# Designing an antibody against a DUF302 protein

The target is a DUF302 domain-containing protein from Pseudonocardia: MNDVLITLSTDNFQQTVARLERELADRGLDVFARVDHAANAKTVGLRMPATLVLTFGSPLAGTPLMIDTPDLALDLPLRVLIRQTDHGVELVSTNPEALLERHGLAPASAAPLNGIKTIMSAAAGVRP

The starting antibody Fv, with its heavy (H:) and light (L:) chains each numbered sequentially: VH: QVQLVESGGGVVQPGRSLRLSCAASGFLSSFDEMHWVRQAPGKGLEWVALILMPNDIKYYSDSVKGRFTISRDNSKNTLYLQLKSLRPDDTAVYYCVGLRDRSSDEDFDHWGQGTLVTVSS VL: DIQMTQSPSSLSASIGDRVTITCRASRHVGGFFNWYQHKPGRAPKLLIYEASKLQAGVPSRFSGSGSGTDFTFTISSLQPEDFATYYCQQDYLVKGAFGGGTKVDIK

Co-folded model of the target and the binder:
């Protein structure tokens, strides 16, 4: 079981970010944090390829899991990394089933978090 | 499509001050970075200063640090360079440069035509 | 800071010649490397960015290559409008440093 999910986008970095944000808004998901690593690098006088992490989720999905397994709070809510590479723009996230298996839970317990797979495909411009 | 036009150059005596302006035809805030680059007569291009547009963080070359100040007024779509304690070796054509986000496929650098500063007695 | 050593400082060439200009950065710049064309009385024009990527609207006779510290700019067949001064620039640091320039003159 892979620890991460990776999807190649059909569009440039800005278009991919905008599409992910629209997909999250359409699903009523809150964005809790935005870490722009490339912008942060500039603040210390360095450049790097475009690299953005969005942290998002739903308390409805995550709260029961964290009550039952408190250490999951270290790894929730889920995140999507969007990064520029020489081969295009990639979206990368934690595999929810692998995450829960690491906490000693059945992969089926990841069902409330599995929407991330659909979100990543939609943000990449891949029609379901 | 965004045009940058510098102004405020002229002839000044050593030790005097001058303020350069760079007017944008579109929104300055559409740029991620604004820079000043100069070229002294018979010399190459020299980077002078920059401002990061989202957070107002500024960097200067060692040759101008402490004497020059970069700033902007987004409501006037104008970038400024305040030149203090001018020396003859500050004589140059000064270019305003706007850099957009490289992650788009659009043209990301925009240069003005320059304004001449001459420092002589 | 990063020093840029550009060579040659000048060259003479005929229309149709292949022209090659080199630039060395004093440390690795990770492909964050640009080439500019500058003609008197005009603003500098970006030709190549990220070492090898051609800017929109720039003719394909211009190319760039290299990585790390050593970079090369090539004009495959020199045209009359290509007589200009060419500058390399690193922009791995936001305080981008330029090379000393290469003046390309008609032979």
């Amino acid at each position: 079981m892979n620890d991460v999910l990776i999807t190649l986008s059909t569009d440039n970095f800005q278009q991919t970010v905008a599409r992910l944000e629209r997909e999250l808004a359409d699903r009523g998901l809150d964005v809790f944090a935005r870490v722009d690593h490339a912008a942060n690098a500039k603040t210390v006088g360095l450049r790097m390829p475009a690299t953005l992490v969005l942290t998002f989720g739903s308390p409805l999905a995550g709260t029961p899991l964290m009550i039952d397994t408190p250490d999951l709070a270290l790894d929730l809510p889920l995140r999507v990394l969007i990064r520029q590479t020489d081969h295009g723009v990639e979206l990368v996230s934690t595999n929810p089933e692998a995450l829960l298996e690491r906490h000693g839970l059945a992969p089926a317990s990841a069902a409330p978090l599995n929407g991330i797979k659909t979100i990543m495909s939609a943000a990449a411009g891949v029609r379901p | 499509q965004v045009q940058l036009v510098e102004s405020g150059g002229g002839v000044v005596q050593p030790g005097r001050s001058l303020r350069l302006s760079c007017a944008a035809s579109g929104f300055l805030s559409s740029f991620d970075e604004m820079h000043w680059v100069r070229q002294a007569p018979g010399k190459g291009l020299e980077w002078v200063a920059l401002i990061l547009m989202p957070n107002d963080i500024k960097y200067y070359s060692d040759s101008v640090k402490g004497r020059f100040t970069i700033s902007r007024d987004n409501s006037k779509n104008t970038l400024y360079l305040q030149l203090k304690s001018l020396r003859p070796d500050d004589t140059a054509v000064y270019y305003c440069v706007g850099l957009r986000d490289r992650s788009s496929d659009e043209d990301f650098d925009h240069w003005g035509q320059g304004t001449l500063v001459t420092v002589s007695s | 800071d990063i020093q840029m050593t550009q060579s040659p400082s000048s060259l003479s060439a005929s229309i149709g010649d292949r022209v090659t200009i080199t630039c060395r950065a004093s440390r690795h710049v990770g492909g964050f490397f640009n080439w500019y064309q500058h003609k008197p009385g005009r603003a500098p024009k970006l030709l190549i960015y990220e070492a090898s990527k051609l800017q929109a609207g720039v003719p394909s006779r211009f190319s760039g290559s290299g990585s790390g510290t050593d970079f090369t700019f090539t004009i495959s067949s020199l045209q009359p409008e290509d007589f200009a001064t060419y500058y390399c620039q690193q922009d791995y640091l936001v305080k981008g440093a330029f090379g000393g320039g290469t003046k390309v003159d008609i032979k």

All structures and binding changes here come from computation rather than measurement.

## 1. L:V94N

Does the L:V94N mutant bind less well than the starting design? Yes, by prediction. In CDR-L3, L:V94 rests against target K42, G45 and R47 and forms a backbone hydrogen bond with G45. The mutant cannot be placed reliably, but a polar amide may suit this snug site poorly.

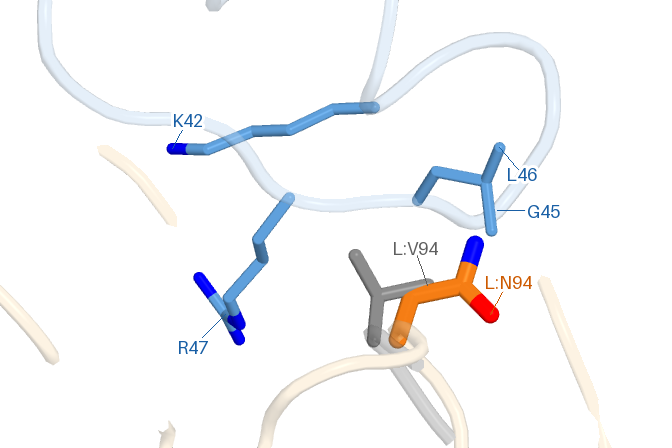
L:V94N overlaid on the earlier pose near K42, G45, L46 and R47, with the old side chain gray, the new one orange and target residues blue. Dashes in these pictures mark polar contacts in a single prediction; the discussion ignores those that don't recur across predictions.

## 2. L:V94D

Is binding preserved with L:V94D? No, predicted binding falls, and the pose is again uncertain. A negative charge might seem to complement target K42 and R47, but both results suggest this position prefers nonpolar contact.

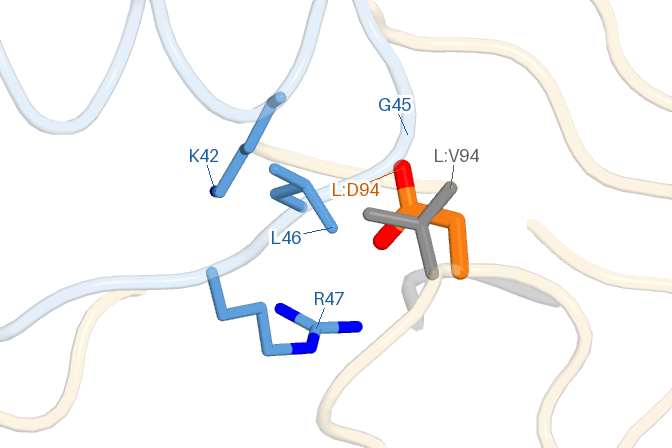
L:V94D overlaid on the earlier pose near K42, G45, L46 and R47.

## 3. H:E33L, H:S104H and L:L93D

Are H:E33L, H:S104H and L:L93D bad news for binding? Yes, it is predicted to suffer. In CDR-H1, H:E33 forms salt bridges with target K42 and R47, which leucine cannot make. The other two positions only graze the target. Lost charge pairing is a plausible cause, though no dependable pose emerges and no substitution is isolated.

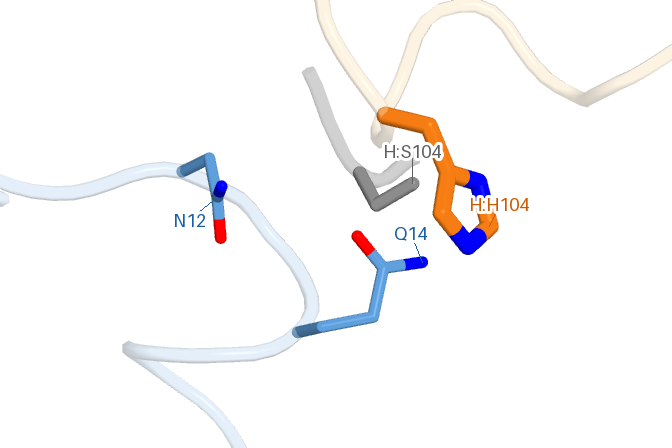
H:S104H beside target N12 and Q14.

## 4. H:L99T

Would H:L99T be a gain or a loss? A predicted loss. H:L99, in CDR-H3, only brushes target R47, and the mutant's placement is unclear, so the contacts do not explain the result.

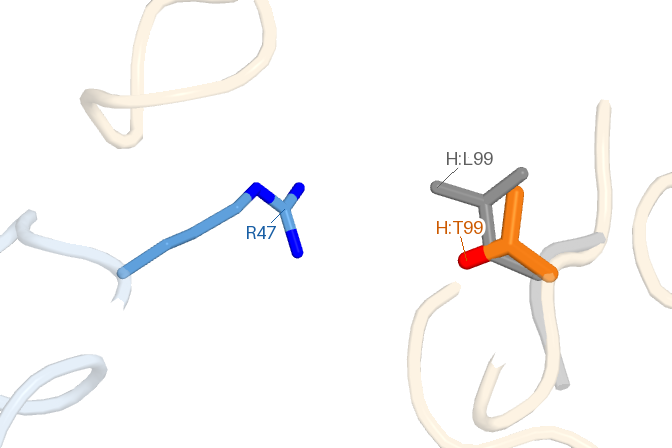
H:L99T overlaid on the earlier pose near target R47.

## 5. L:D91M and L:V94D

Does the mutant with L:D91M and L:V94D bind less well than the current lead, still the starting design? Yes, in the model. L:D91 lies against target R47 and hydrogen-bonds to it through its own backbone. The mutant has no trustworthy pose, and since L:V94D hurts alone, this says little about methionine at L:91.

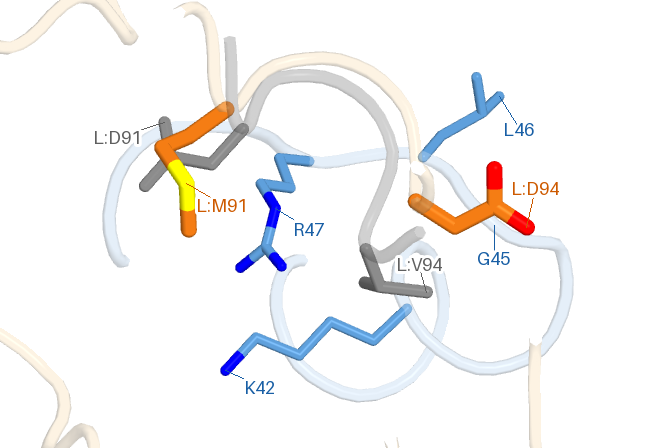
L:V94D and L:D91M near target K42, G45, L46 and R47.

## 6. H:I57D and L:D91G

Does binding survive H:I57D and L:D91G? It is predicted to weaken. Aspartate replaces a nonpolar CDR-H2 side chain that leans on target T43, while glycine removes the side chain beside R47 and may loosen CDR-L3. Either could matter, and the pose is unresolved.

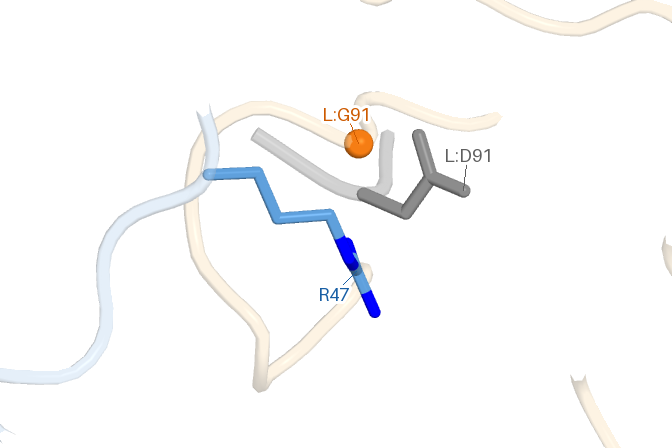
L:D91G beside target R47.

## 7. H:E33Y and L:Y92E

Do H:E33Y and L:Y92E spell trouble? Yes, computed binding drops. Tyrosine cannot keep H:E33's salt bridges, and glutamate replaces the L:Y92 ring that lies against hydrophobic target L46. With no reliable pose, the fate of L:Y92's backbone hydrogen bond with R47 is unknown.

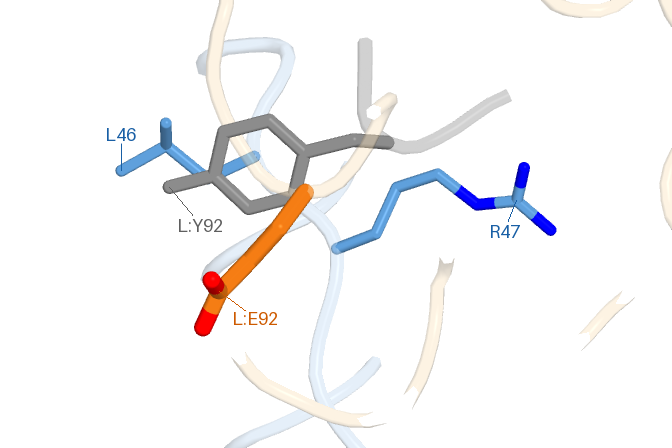
L:Y92E beside target L46 and R47.

## 8. L:D91M

Would L:D91M alone be a gain or a loss? A predicted gain, and this mutant becomes the current lead. Methionine keeps the backbone hydrogen bond to target R47 but loses the close packing, so an acid is evidently unnecessary here.

Elsewhere, H:R102 no longer sits near the like-charged R47, and L:K53 gains a salt bridge with target D86, although L:E50 also approaches that acid. The benefit may come from this resettling.

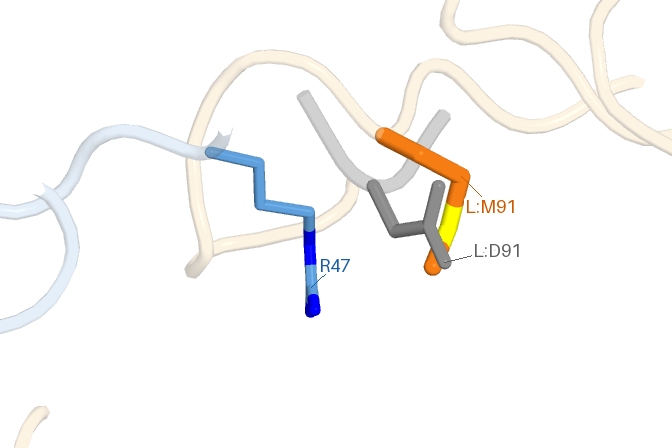
L:D91M beside target R47.

## 9. H:E33L, H:L52I and H:D101K

Does the mutant with H:E33L, H:L52I and H:D101K bind less well than the current lead? Yes, far less well by prediction. It loses the acid pairing with target K42 and R47, reshapes the leucine touching K42, and adds a positive charge at H:101, which has no stable contact in the lead. That may suit a basic patch badly, but the pose is uncertain and the blame cannot be divided.

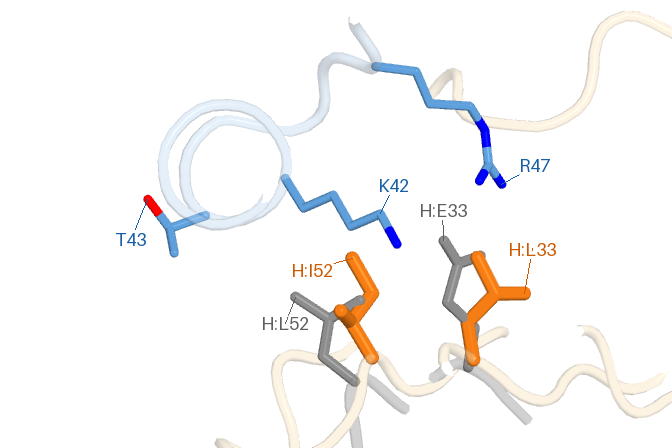
H:E33L and H:L52I overlaid on the earlier pose near K42, T43 and R47.

## 10. L:G31K and L:V94M

Is binding preserved with L:G31K and L:V94M? Preserved and improved, the model says, and both carry forward. In CDR-L1, lysine forms a salt bridge with target D86 where glycine made no lasting contact. L:M94 retains valine's contacts and also reaches L46, consistent with a nonpolar preference. H:E33 stops nestling against K42 but keeps its salt bridges. Either substitution could supply the gain.

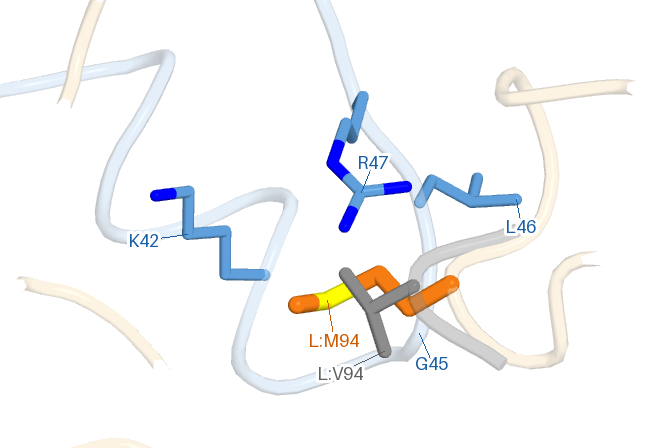
L:V94M among target K42, G45, L46 and R47.

## 11. H:P54D, L:G30Y and L:S52N

Are H:P54D, L:G30Y and L:S52N bad news? No, good news: predicted binding rises, and all three join the lead. None of these loop positions touches the target consistently before or after, so contacts offer no explanation.

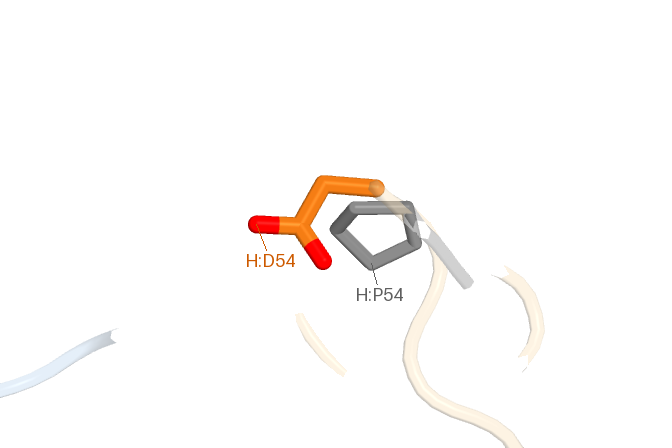
H:P54D, with no target residue close enough to draw.

## 12. H:D105H and L:L93Q

Would H:D105H with L:L93Q be a gain or a loss? A computed gain, and both are kept. H:105 shifts its glancing contact from target N12 to Q14, while L:93 skims R47 as well as G45 and L46. Nearby, H:S104 gains a hydrogen bond to the Q14 backbone, so the benefit may be an indirect effect on CDR-H3.

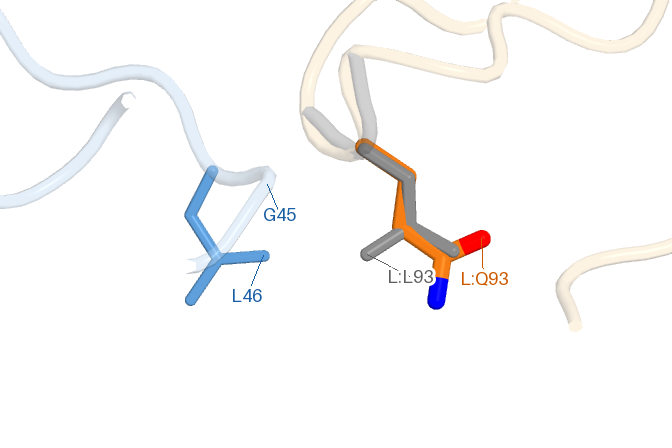
L:L93Q beside target G45 and L46.

## 13. H:L52R and H:D101S

Does the mutant with H:L52R and H:D101S bind less well than the current lead? Yes, the predicted drop is large. Leucine's close contact with target K42 gives way to a loosely touching arginine of like charge, while H:101 stays peripheral.

H:I57 loses its packing against T43, and H:Y59 its hydrogen bonds to the T43 and G45 backbone. New salt bridges from H:E106 to K42 and R47 apparently cannot make up for the disturbed CDR-H2.

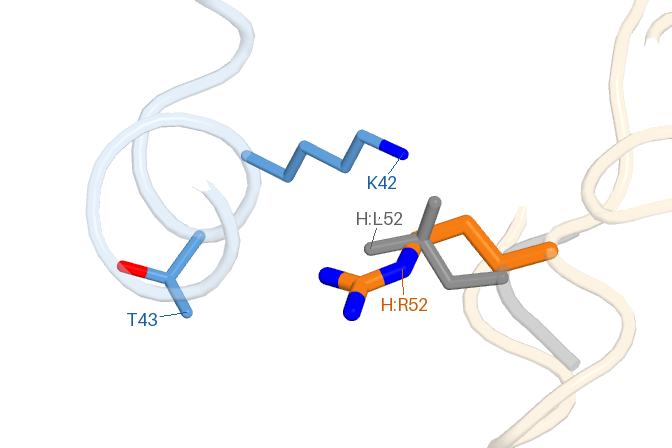
H:L52R beside target K42 and T43.

## 14. H:Y59L, H:S103T and L:E50R

Is binding preserved with H:Y59L, H:S103T and L:E50R? No, it is predicted to decline. Leucine lacks the hydroxyl with which H:Y59 can bond to the backbone of target K42, T43 and G45. H:T103 still touches F13 but loses serine's hydrogen bonds with F13 and Q84, and H:S104 releases Q14.

L:R50 turns a repulsion with D86 into a salt bridge, but L:K53 loses its own. The missing hydrogen bonds probably outweigh this exchange.

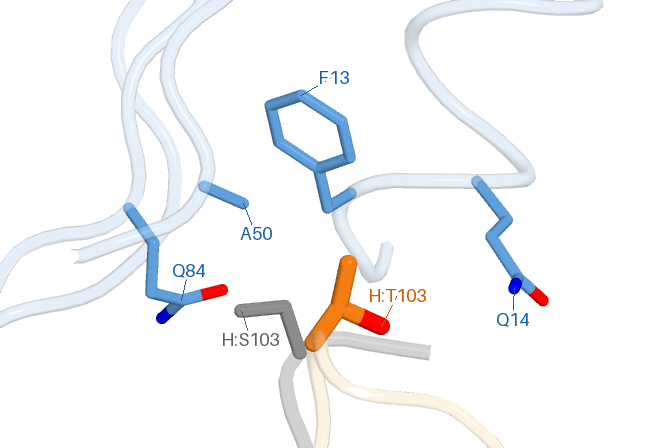
H:S103T near target F13, Q14, A50 and Q84.

## 15. H:D32Y

Is H:D32Y bad news? Yes, modelled binding suffers. The CDR-H1 aspartate only grazes target K42, whereas tyrosine hydrogen-bonds to Q14. However, H:S103 loses its backbone bond with F13 and its packing against Q84, and H:S104 loses its bond to the Q14 backbone. The new contact seems to come at CDR-H3's expense.

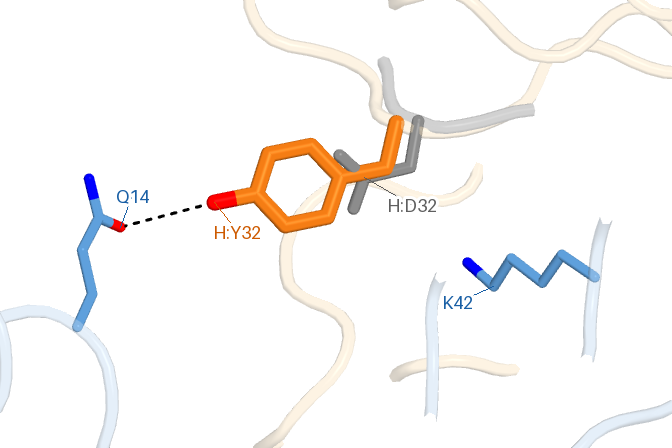
H:D32Y near target Q14 and K42.

## 16. H:D32L

Would H:D32L be a gain or a loss? A predicted loss. Leucine, like aspartate, just brushes target K42, yet the same CDR-H3 contacts disappear as with tyrosine, although H:S104 finds another hydrogen bond to Q14. Both mutants suggest that the small, acidic H:D32 helps position that loop.

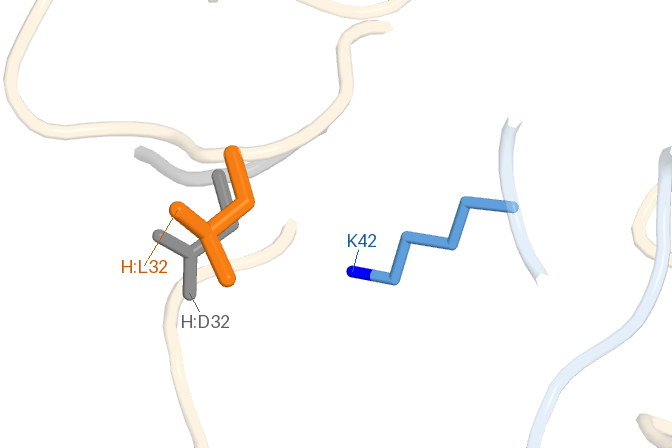
H:D32L beside target K42.

## 17. H:E33W, H:I57S and H:S103Q

Does the mutant with H:E33W, H:I57S and H:S103Q bind less well than the current lead? Yes, much less well in the prediction. Tryptophan lies against target R47 but forms no salt bridges, serine loses hold of T43, and glutamine leaves F13 to rest against A50 and Q84. H:Y59 also loses its bonds to K42 and G45. Several anchors go together, so none can be singled out.

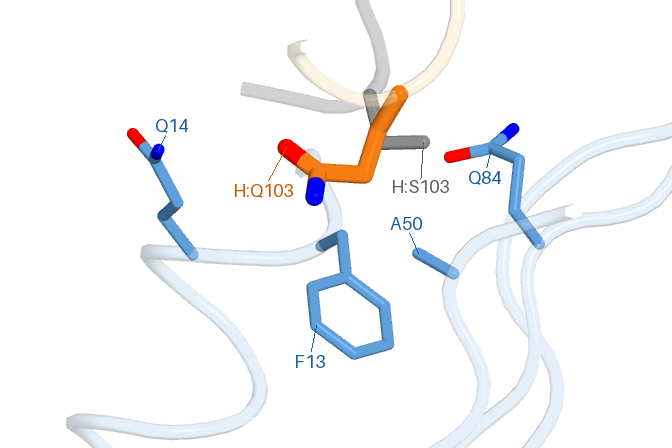
H:S103Q near target F13, Q14, A50 and Q84.

## What this target wants

The best design is mutant 12, predicted to bind far better than the start, with a confidently modelled interface: VH: QVQLVESGGGVVQPGRSLRLSCAASGFLSSFDEMHWVRQAPGKGLEWVALILMDNDIKYYSDSVKGRFTISRDNSKNTLYLQLKSLRPDDTAVYYCVGLRDRSSHEDFDHWGQGTLVTVSS VL: DIQMTQSPSSLSASIGDRVTITCRASRHVYKFFNWYQHKPGRAPKLLIYEANKLQAGVPSRFSGSGSGTDFTFTISSLQPEDFATYYCQQMYQMKGAFGGGTKVDIK

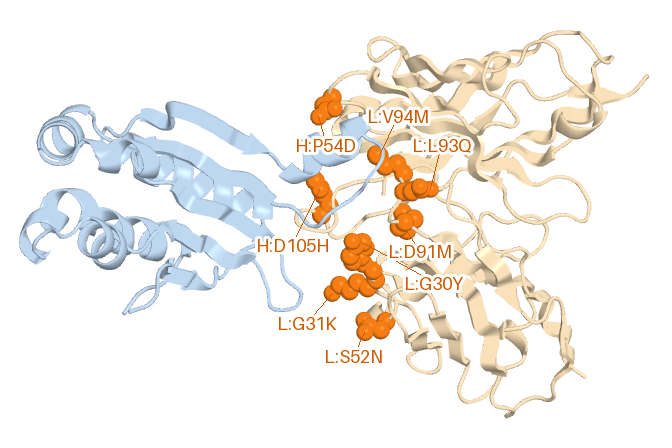
The final complex, with the target pale blue, the binder pale orange and side chains that differ from the start as orange spheres.

The predictions favor a firm grip on target K42 through P49. That means an acid at H:33 for K42 and R47, tyrosine at H:59 for the exposed backbone, and hydrophobic side chains at H:52, H:57, L:32, L:92 and L:94. CDR-L3 adds backbone hydrogen bonds to G45 and R47, with methionine preferred over aspartate at L:91.

Beyond that stretch, they favor small serines at H:103 and H:104 for target F13, Q14 and Q84, and lysines at L:31 and L:53 for D86. Many of these preferences rest on combined substitutions and remain inferences.

They disfavor asparagine or aspartate at L:94, replacing H:D32 with a bulky residue, H:L99T and, less certainly, a positive charge at H:52 or any new contact that costs the existing hydrogen bonds to the target's backbone.